# Nanobody variants against a Lactobacillaceae plasmid stabilization system protein

The starting nanobody sits across the helices of its target, a plasmid stabilization system protein from Lactobacillaceae, with CDR3 running alongside a neighboring strand.

Target: MYEIRYSASFQRSLEKIISDWQLKLNLSTETIKRFVSSIYQSMEDLKRYPYLATDVAAIYGFNQPTYRVVIGSSYAFFYRVNEDKNRIEIGSLFNTNQMKVSF

Starting nanobody: QWQLVESGGGLVQAGGSLRLSCTASGFTSEVLRIGWYRQTAGNEREWVAFILFGVLPVYADSVEGRFTISRDNAKNTVYLQMNSLKPEDTAVYYCAADVLDPGEDLFTRYWGQGTPVTVSS

Predicted complex (target, then binder):
């Protein structure tokens, strides 16, 4: 049983994406709510099956095992499994078209 | 000295309503979200509803349209209005907040003590 812990990078990236959607794209509050709900539902699934995703560390140049969950068609977030503390640590949320992404 | 105190739980017949309250104290740090989880016996806690960034309510599919989360900033209190209650809503309801303490890179989840809700058929 794994506990979910969010990083500061997750909070900042989520906040930036929502802000861009509201200010630049004028997306509805309902669309934003559905996107956020999808993220948190995926996190509930991770608690049960943290290793179903593929390790993407080599693709993104990370120095430790790092996993990616795709949300919708265009977004993803990173996570890492801390076995010693029995927790899943959530990294940045990003558009999958981005070429350079930090955790 | 982070504290979340819930109230408002109890016994109600199916189709009825309850309003849960969660009063927060001691939070001087960044709060990612605050809201409600619930737990049935033998199961993990599952999220129900929360307020993201202090302004955006988000709901689990199972409660969408029946539950409403709101905030009273003057009282530092978050509410969960539960309408059209069903027996499957029976659970212990917990208030929770994800808070970034000074000097930390990971948010810490703080929990209340829980308030039991029983929905009889």
């Amino acid at each position: 049983m794994y506990e979910i812990r969010y990083s500061a990078s997750f909070q900042r990236s989520l906040e930036k994406i929502i802000s861009d959607w509201q200010l630049k794209l004028n997306l509805s509050t309902e669309t934003i709510k559905r996107f956020v709900s999808s993220i948190y539902q995926s996190m509930e699934d991770l608690k049960r099956y943290p290793y179903l995703a593929t390790d993407v560390a080599a693709i993104y140049g990370f120095n430790q095992p790092t996993y990616r969950v795709v949300i919708g068609s265009s977004y993803a977030f990173f996570y890492r499994v801390n076995e010693d503390k029995n927790r899943i640590e959530i990294g940045s949320l990003f558009n999958t078209n981005q070429m350079k992404v930090s955790f | 000295q982070w504290q979340l105190v819930e109230s408002g739980g109890g016994l109600v017949q199916a189709g009825g309503s309850l309003r849960l309250s969660c009063t927060a104290s001691g939070f001087t740090s960044e709060v990612l979200r605050i809201g409600w989880y619930r737990q049935t016996a033998g199961n993990e806690r599952e999220w129900v509803a929360f307020i993201l960034f202090g302004v955006l309510p988000v709901y689990a599919d199972s409660v969408e349209g029946r539950f409403t989360i709101s905030r009273d900033n003057a009282k530092n209190t978050v509410y969960l209005q539960m309408n059209s209650l069903k027996p499957e809503d029976t659970a212990v309801y917990y208030c929770a907040a994800d808070v970034l303490d000074p000097g930390e890179d990971l948010f810490t989840r703080y929990w209340g003590q829980g308030t039991p809700v029983t929905v009889s058929s």

Both chains are numbered sequentially, without an antibody numbering scheme. Binder L32, R33, D98 and F107 gather around target Y6, while CDR2 lies against the helices carrying target L14, V36 and Y40. All structures and binding effects here are computed, not measured, and may be mistaken. Each round alters the template, the best nanobody so far.

## Round 1: R33→L

R33 in CDR1 hydrogen-bonds to target Y6 and rests against Y6 and Y40. Leucine here underperforms in silico and is dropped. The variant cannot be placed reliably, though the site may prefer a polar side chain.

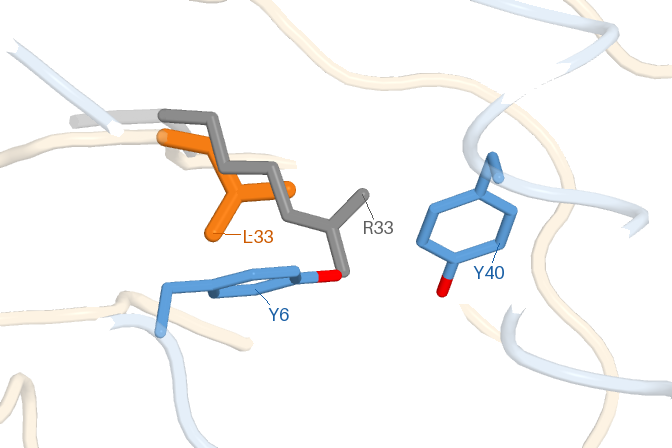
R33→L beside target Y6 and Y40, with the old side chain gray, the new one orange and target residues blue. Here and below, any dashes link polar atoms that lie close in one sampled model; the description keeps to bonds found in a majority of the models.

## Round 2: P57→E

P57 in CDR2 only grazes target K33. Predicted affinity is higher with glutamate, which enters the template. E57 also makes little contact with K33, while binder T108 gains a hydrogen bond to target R5. Charge attraction or a freer backbone could contribute.

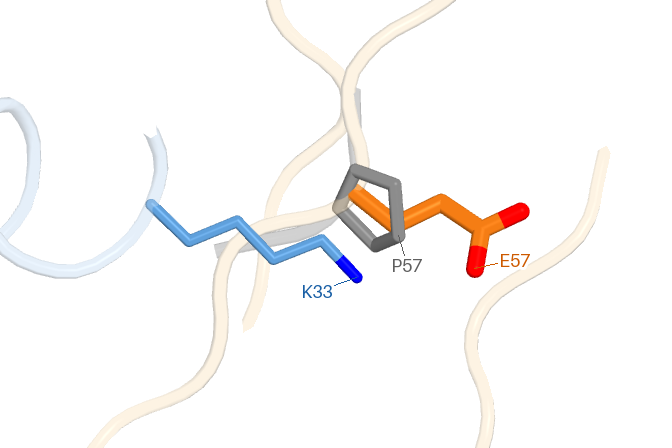
P57→E beside target K33.

## Round 3: D98→L

D98 in CDR3 lies against target Y6. The substitution is predicted to be strongly deleterious and is discarded. No dependable pose emerges; the small, polar aspartate may support the loop's shape.

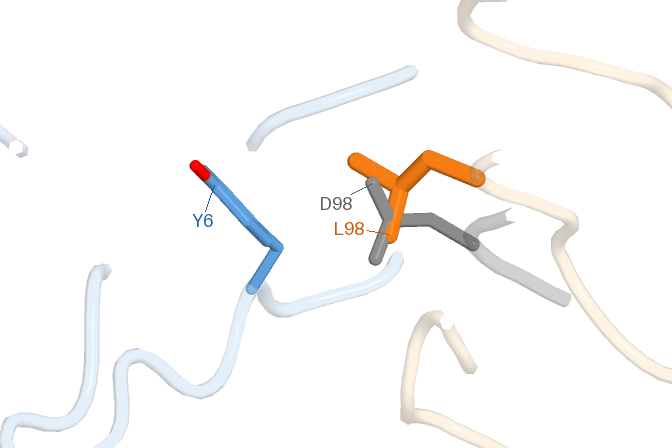
D98→L beside target Y6.

## Round 4: L32→F

L32 in CDR1 contacts target Y6, F10 and Q11. With phenylalanine, predicted affinity is far lower, so leucine stays. The pose is uncertain, but the ring may be too bulky for this space.

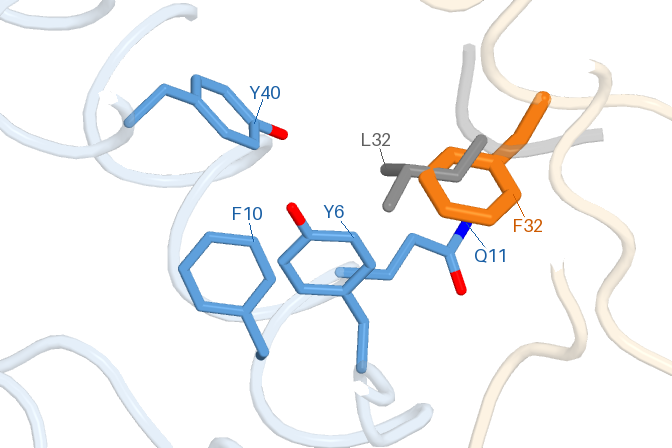
L32→F overlaid on the template's pose, with target Y6, F10, Q11 and Y40.

## Round 5: E30→G and R33→N

In CDR1, E30 brushes target Q11, while R33 hydrogen-bonds to target Y6 and leans on Y40. The pair outperforms the template in silico and is carried forward. G30 has no stable contact, N33 only skims Y6, and binder L56 gains contact with target V36. A like-charge approach between binder E64 and the target's own E30 also disappears. Smaller residues may let the nanobody settle better, but neither substitution can be credited alone.

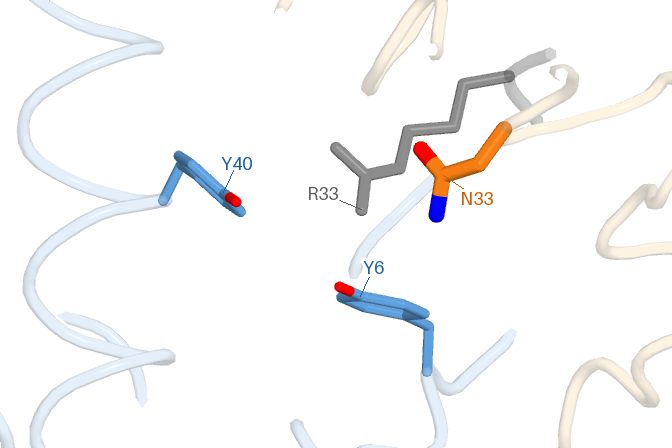
R33→N beside target Y6 and Y40.

## Round 6: F107→E

F107 in CDR3 makes backbone hydrogen bonds with target R5 and Y6 and covers Y6, S7 and Q11. The predicted effect is strongly negative, and the template stands. The pose shifts, with E107 keeping the backbone bonds and forming a salt bridge to R5, but losing S7 and Q11. The charge pair apparently cannot replace the ring's packing.

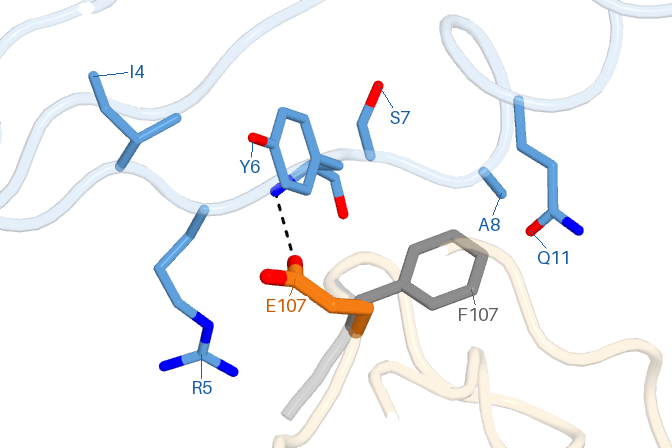
F107→E among target I4, R5, Y6, S7, A8 and Q11.

## Round 7: F53→G and E57→S

In the template's CDR2, F53 rests on target L14 and E57 now forms a salt bridge with target K33. The variant underperforms by a wide margin in silico and is set aside. G53 merely grazes target E15, and S57 hardly reaches K33. The lost packing and charge pairing probably outweigh new salt bridges from binder E104 to target K85 and R87.

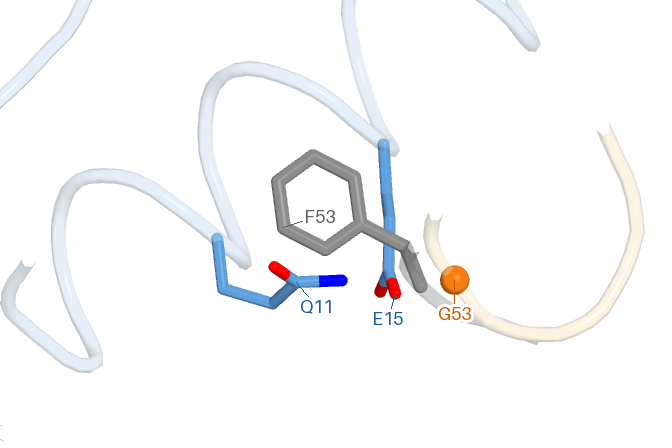
F53→G near target Q11 and E15, with the template overlaid on the new pose.

## Round 8: L52→W

L52 in CDR2 contacts target Y40. Tryptophan is predicted to be beneficial and joins the template. W52 reaches target Y6, F10, L14, V36 and Y40, and binder V58 gains contact with target K33. The broad indole likely fills a hydrophobic patch that leucine only partly covers.

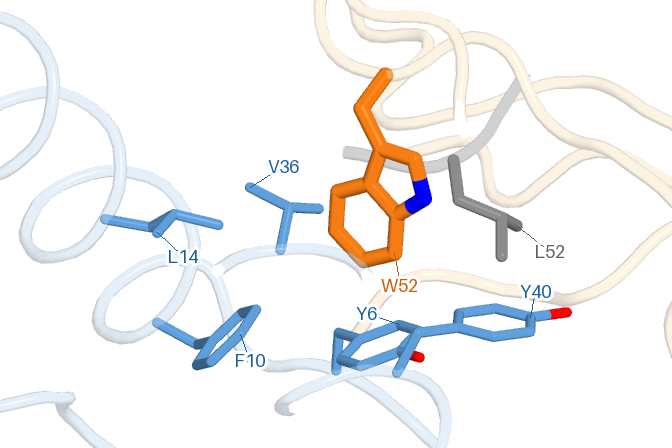
L52→W among target Y6, F10, L14, V36 and Y40.

## Round 9: D98→W and D105→I

In CDR3, D98 touches target Y6, and D105 shares a backbone hydrogen bond with target A8. Predicted affinity is much lower, and neither substitution is kept. No reliable pose is available to explain this. As in round 3, a hydrophobic residue at 98 may be the problem, although I105 could contribute.

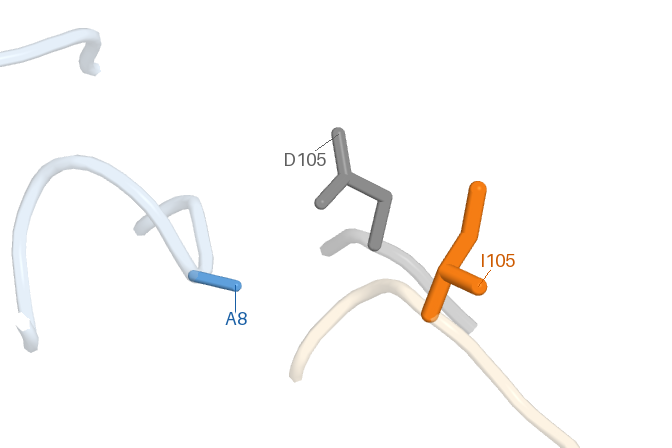
D105→I overlaid on the template's pose, near target A8.

## Round 10: L100→S

L100 in CDR3 has only glancing contact with target A8. Serine has a large negative predicted effect and is rejected. It makes no lasting target contact, but so small a change at the interface does not explain the result.

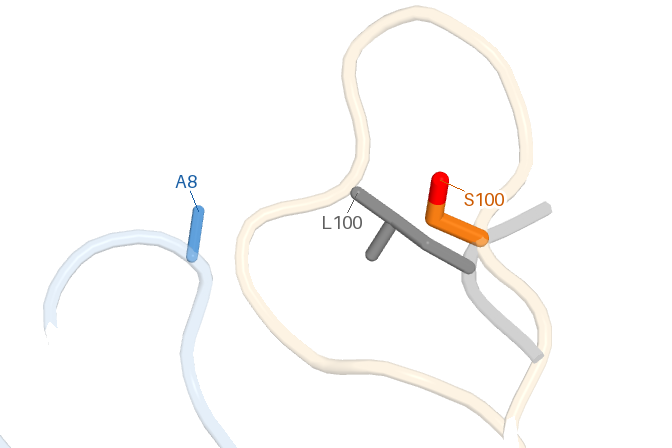
L100→S near target A8.

## Round 11: L56→D

L56 in CDR2 nestles against target I32, K33 and V36. Aspartate is predicted to be highly deleterious, leaving the template unchanged. D56 scarcely meets K33, and binder F53 loses target L14 and I18, although binder V55 takes up I32 and V36. A carboxylate probably suits this largely nonpolar surface poorly, even beside a lysine.

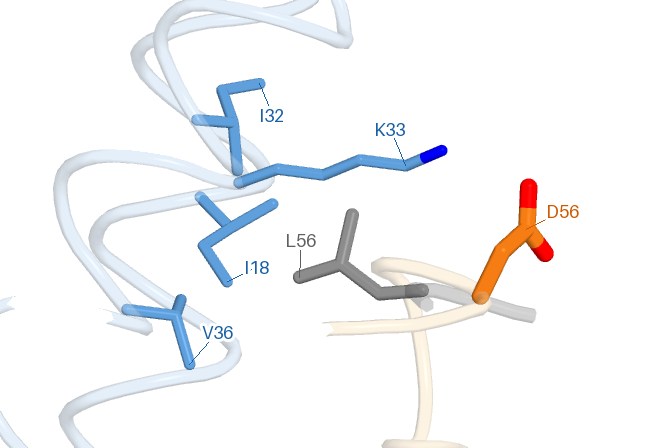
L56→D among target I18, I32, K33 and V36.

## Round 12: F50→W and F53→L

In CDR2, F50 lies on target Y40, and F53 spans target L14, E15 and I18. Together the substitutions underperform heavily in silico and are dropped. W50 still meets Y40, while L53 keeps L14 and E15 but misses I18. Shorter reach at 53, extra bulk at 50, or both may be responsible.

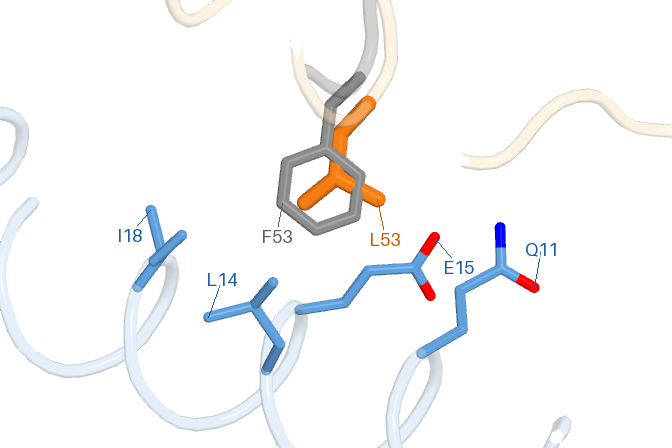
F53→L beside target Q11, L14, E15 and I18.

## Round 13: L32→Q

Binder L32 now sits against target Y6 and Q11. Glutamine lowers predicted affinity and is not retained. Q32 holds no steady contact, although binder N33 gains hydrogen bonds to both target residues. Taken with round 4, this suggests a preference for a medium-sized hydrophobic side chain.

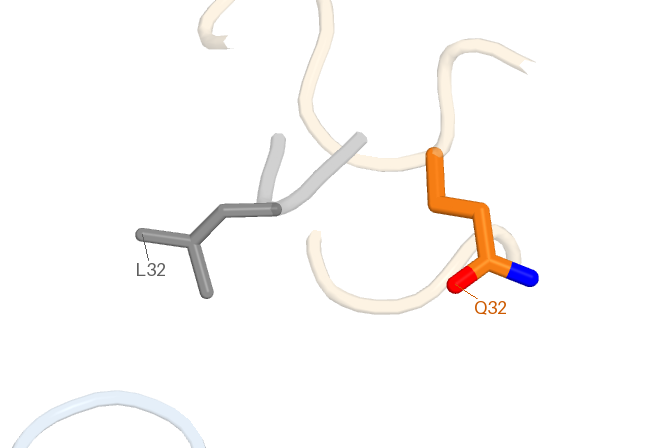
L32→Q, with the template overlaid on the new pose.

## Round 14: D105→W and R109→Y

In CDR3, D105 bonds through its backbone to target A8, and R109 lightly touches target E3 and Y6. The combination is predicted to be about neutral, so the template remains. W105 keeps the bond and adds target S7, E89 and F103, while Y109 has no stable partner. The pose shifts, and binder W47 and F50 lose target Y40, so gains and losses may cancel.

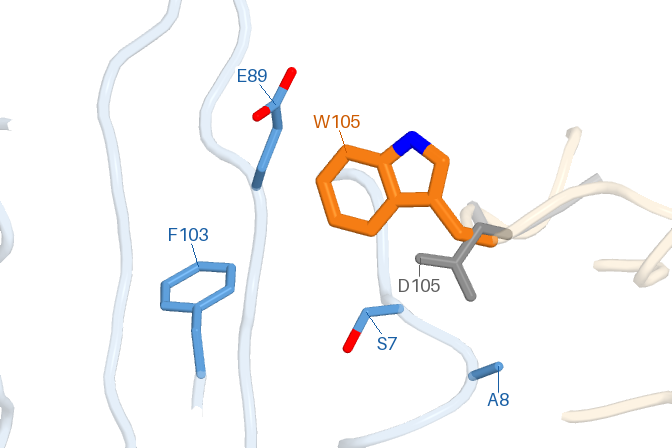
D105→W among target S7, A8, E89 and F103.

## Round 15: T108→E

T108 in CDR3 makes marginal contact with target R5. Predicted affinity is essentially unchanged, and threonine stays. E108 also only brushes R5, suggesting that a nearby opposite charge adds little here.

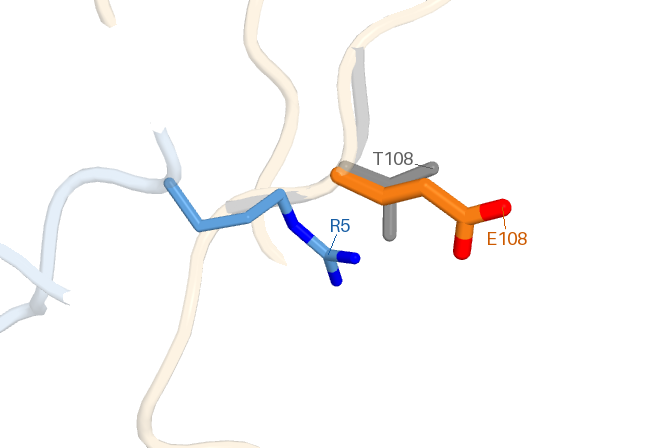
T108→E beside target R5.

## Round 16: F107→H

Binder F107 pairs its backbone with target Y6 and presses against Y6, S7 and Q11. The predicted effect of histidine is negative, and it is not adopted. H107 keeps the backbone pairing and hydrogen-bonds to Q11, but loses S7. As with glutamate, added polar bonds seem a poor exchange for the phenyl ring.

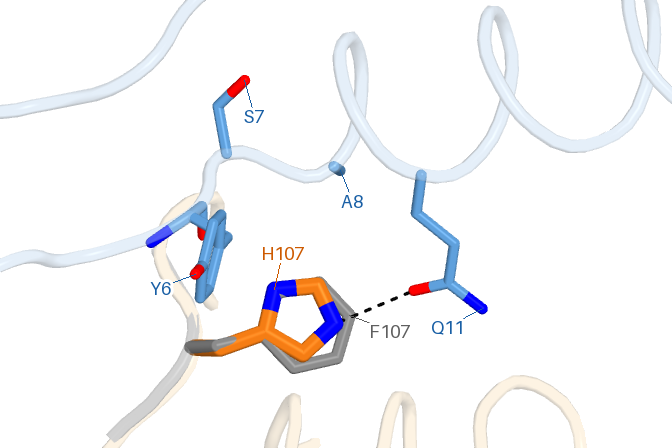
F107→H among target Y6, S7, A8 and Q11.

## Round 17: F53→R and D105→F

Binder F53 covers target L14, E15 and I18, while binder D105 holds its backbone bond to target A8. This variant underperforms in silico and is not kept. R53 forms a salt bridge with E15 but gives up L14 and I18, and binder W52 trades target Y6 and F10 for E15 and I18. F105 keeps the bond and adds target S7, S9 and F103. Disturbed CDR2 packing may outweigh these gains, though the substitutions cannot be separated.

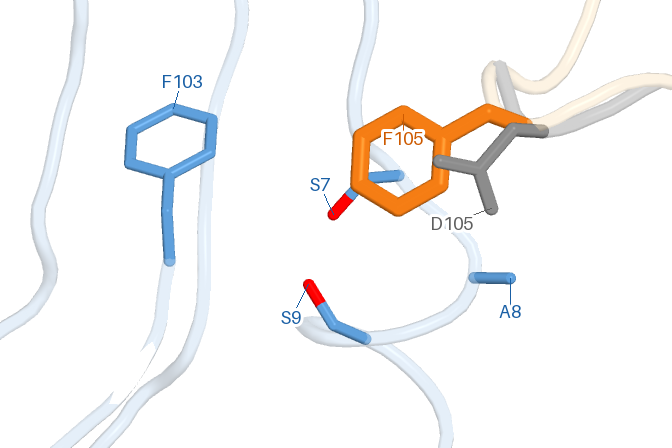
D105→F among target S7, A8, S9 and F103.

## The best design

The round 8 template is the best overall. It carries E30→G, R33→N, L52→W and P57→E, far outperforms the start in silico, and has a confidently modelled interface.

Final nanobody: QWQLVESGGGLVQAGGSLRLSCTASGFTSGVLNIGWYRQTAGNEREWVAFIWFGVLEVYADSVEGRFTISRDNAKNTVYLQMNSLKPEDTAVYYCAADVLDPGEDLFTRYWGQGTPVTVSS

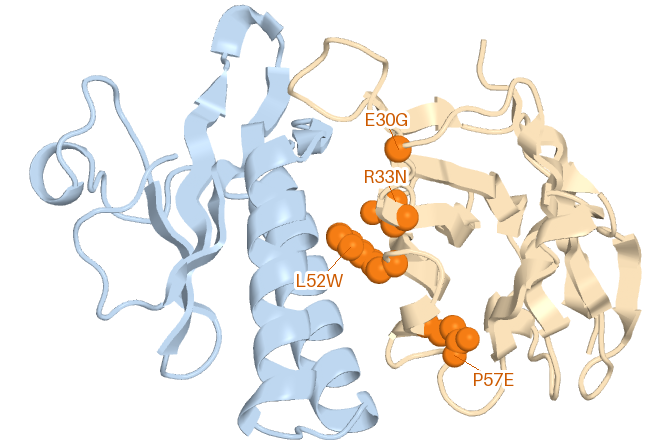
The final complex, with the target pale blue, the binder pale orange and side chains that differ from the start as orange spheres.

## What the target wants from a binder

The predictions favor hydrophobic coverage of the target's helices by CDR2. Tryptophan at binder position 52 spans target Y6, F10, L14, V36 and Y40. Beside it, binder F53 reaches target L14 and I18, and binder L56 covers target I32 and V36. Binder W47 and F50 add aromatic contacts with target Y40, while glutamate at binder 57 complements target K33.

Around target Y6, the favored binder residues are leucine at 32, aspartate at 98, phenylalanine at 107 and a polar residue at 33, where asparagine is supported only together with G30. Binder 105 and 107 supply backbone hydrogen bonds to target A8 and Y6, and binder L100 is preferred to serine despite its minimal contact.

The predictions disfavor a negative charge at binder 56 or 107, a bulkier or polar residue at 32, and hydrophobic replacements at 33 or 98. Variants that exchange nonpolar packing for new salt bridges or hydrogen bonds repeatedly have lower predicted affinity.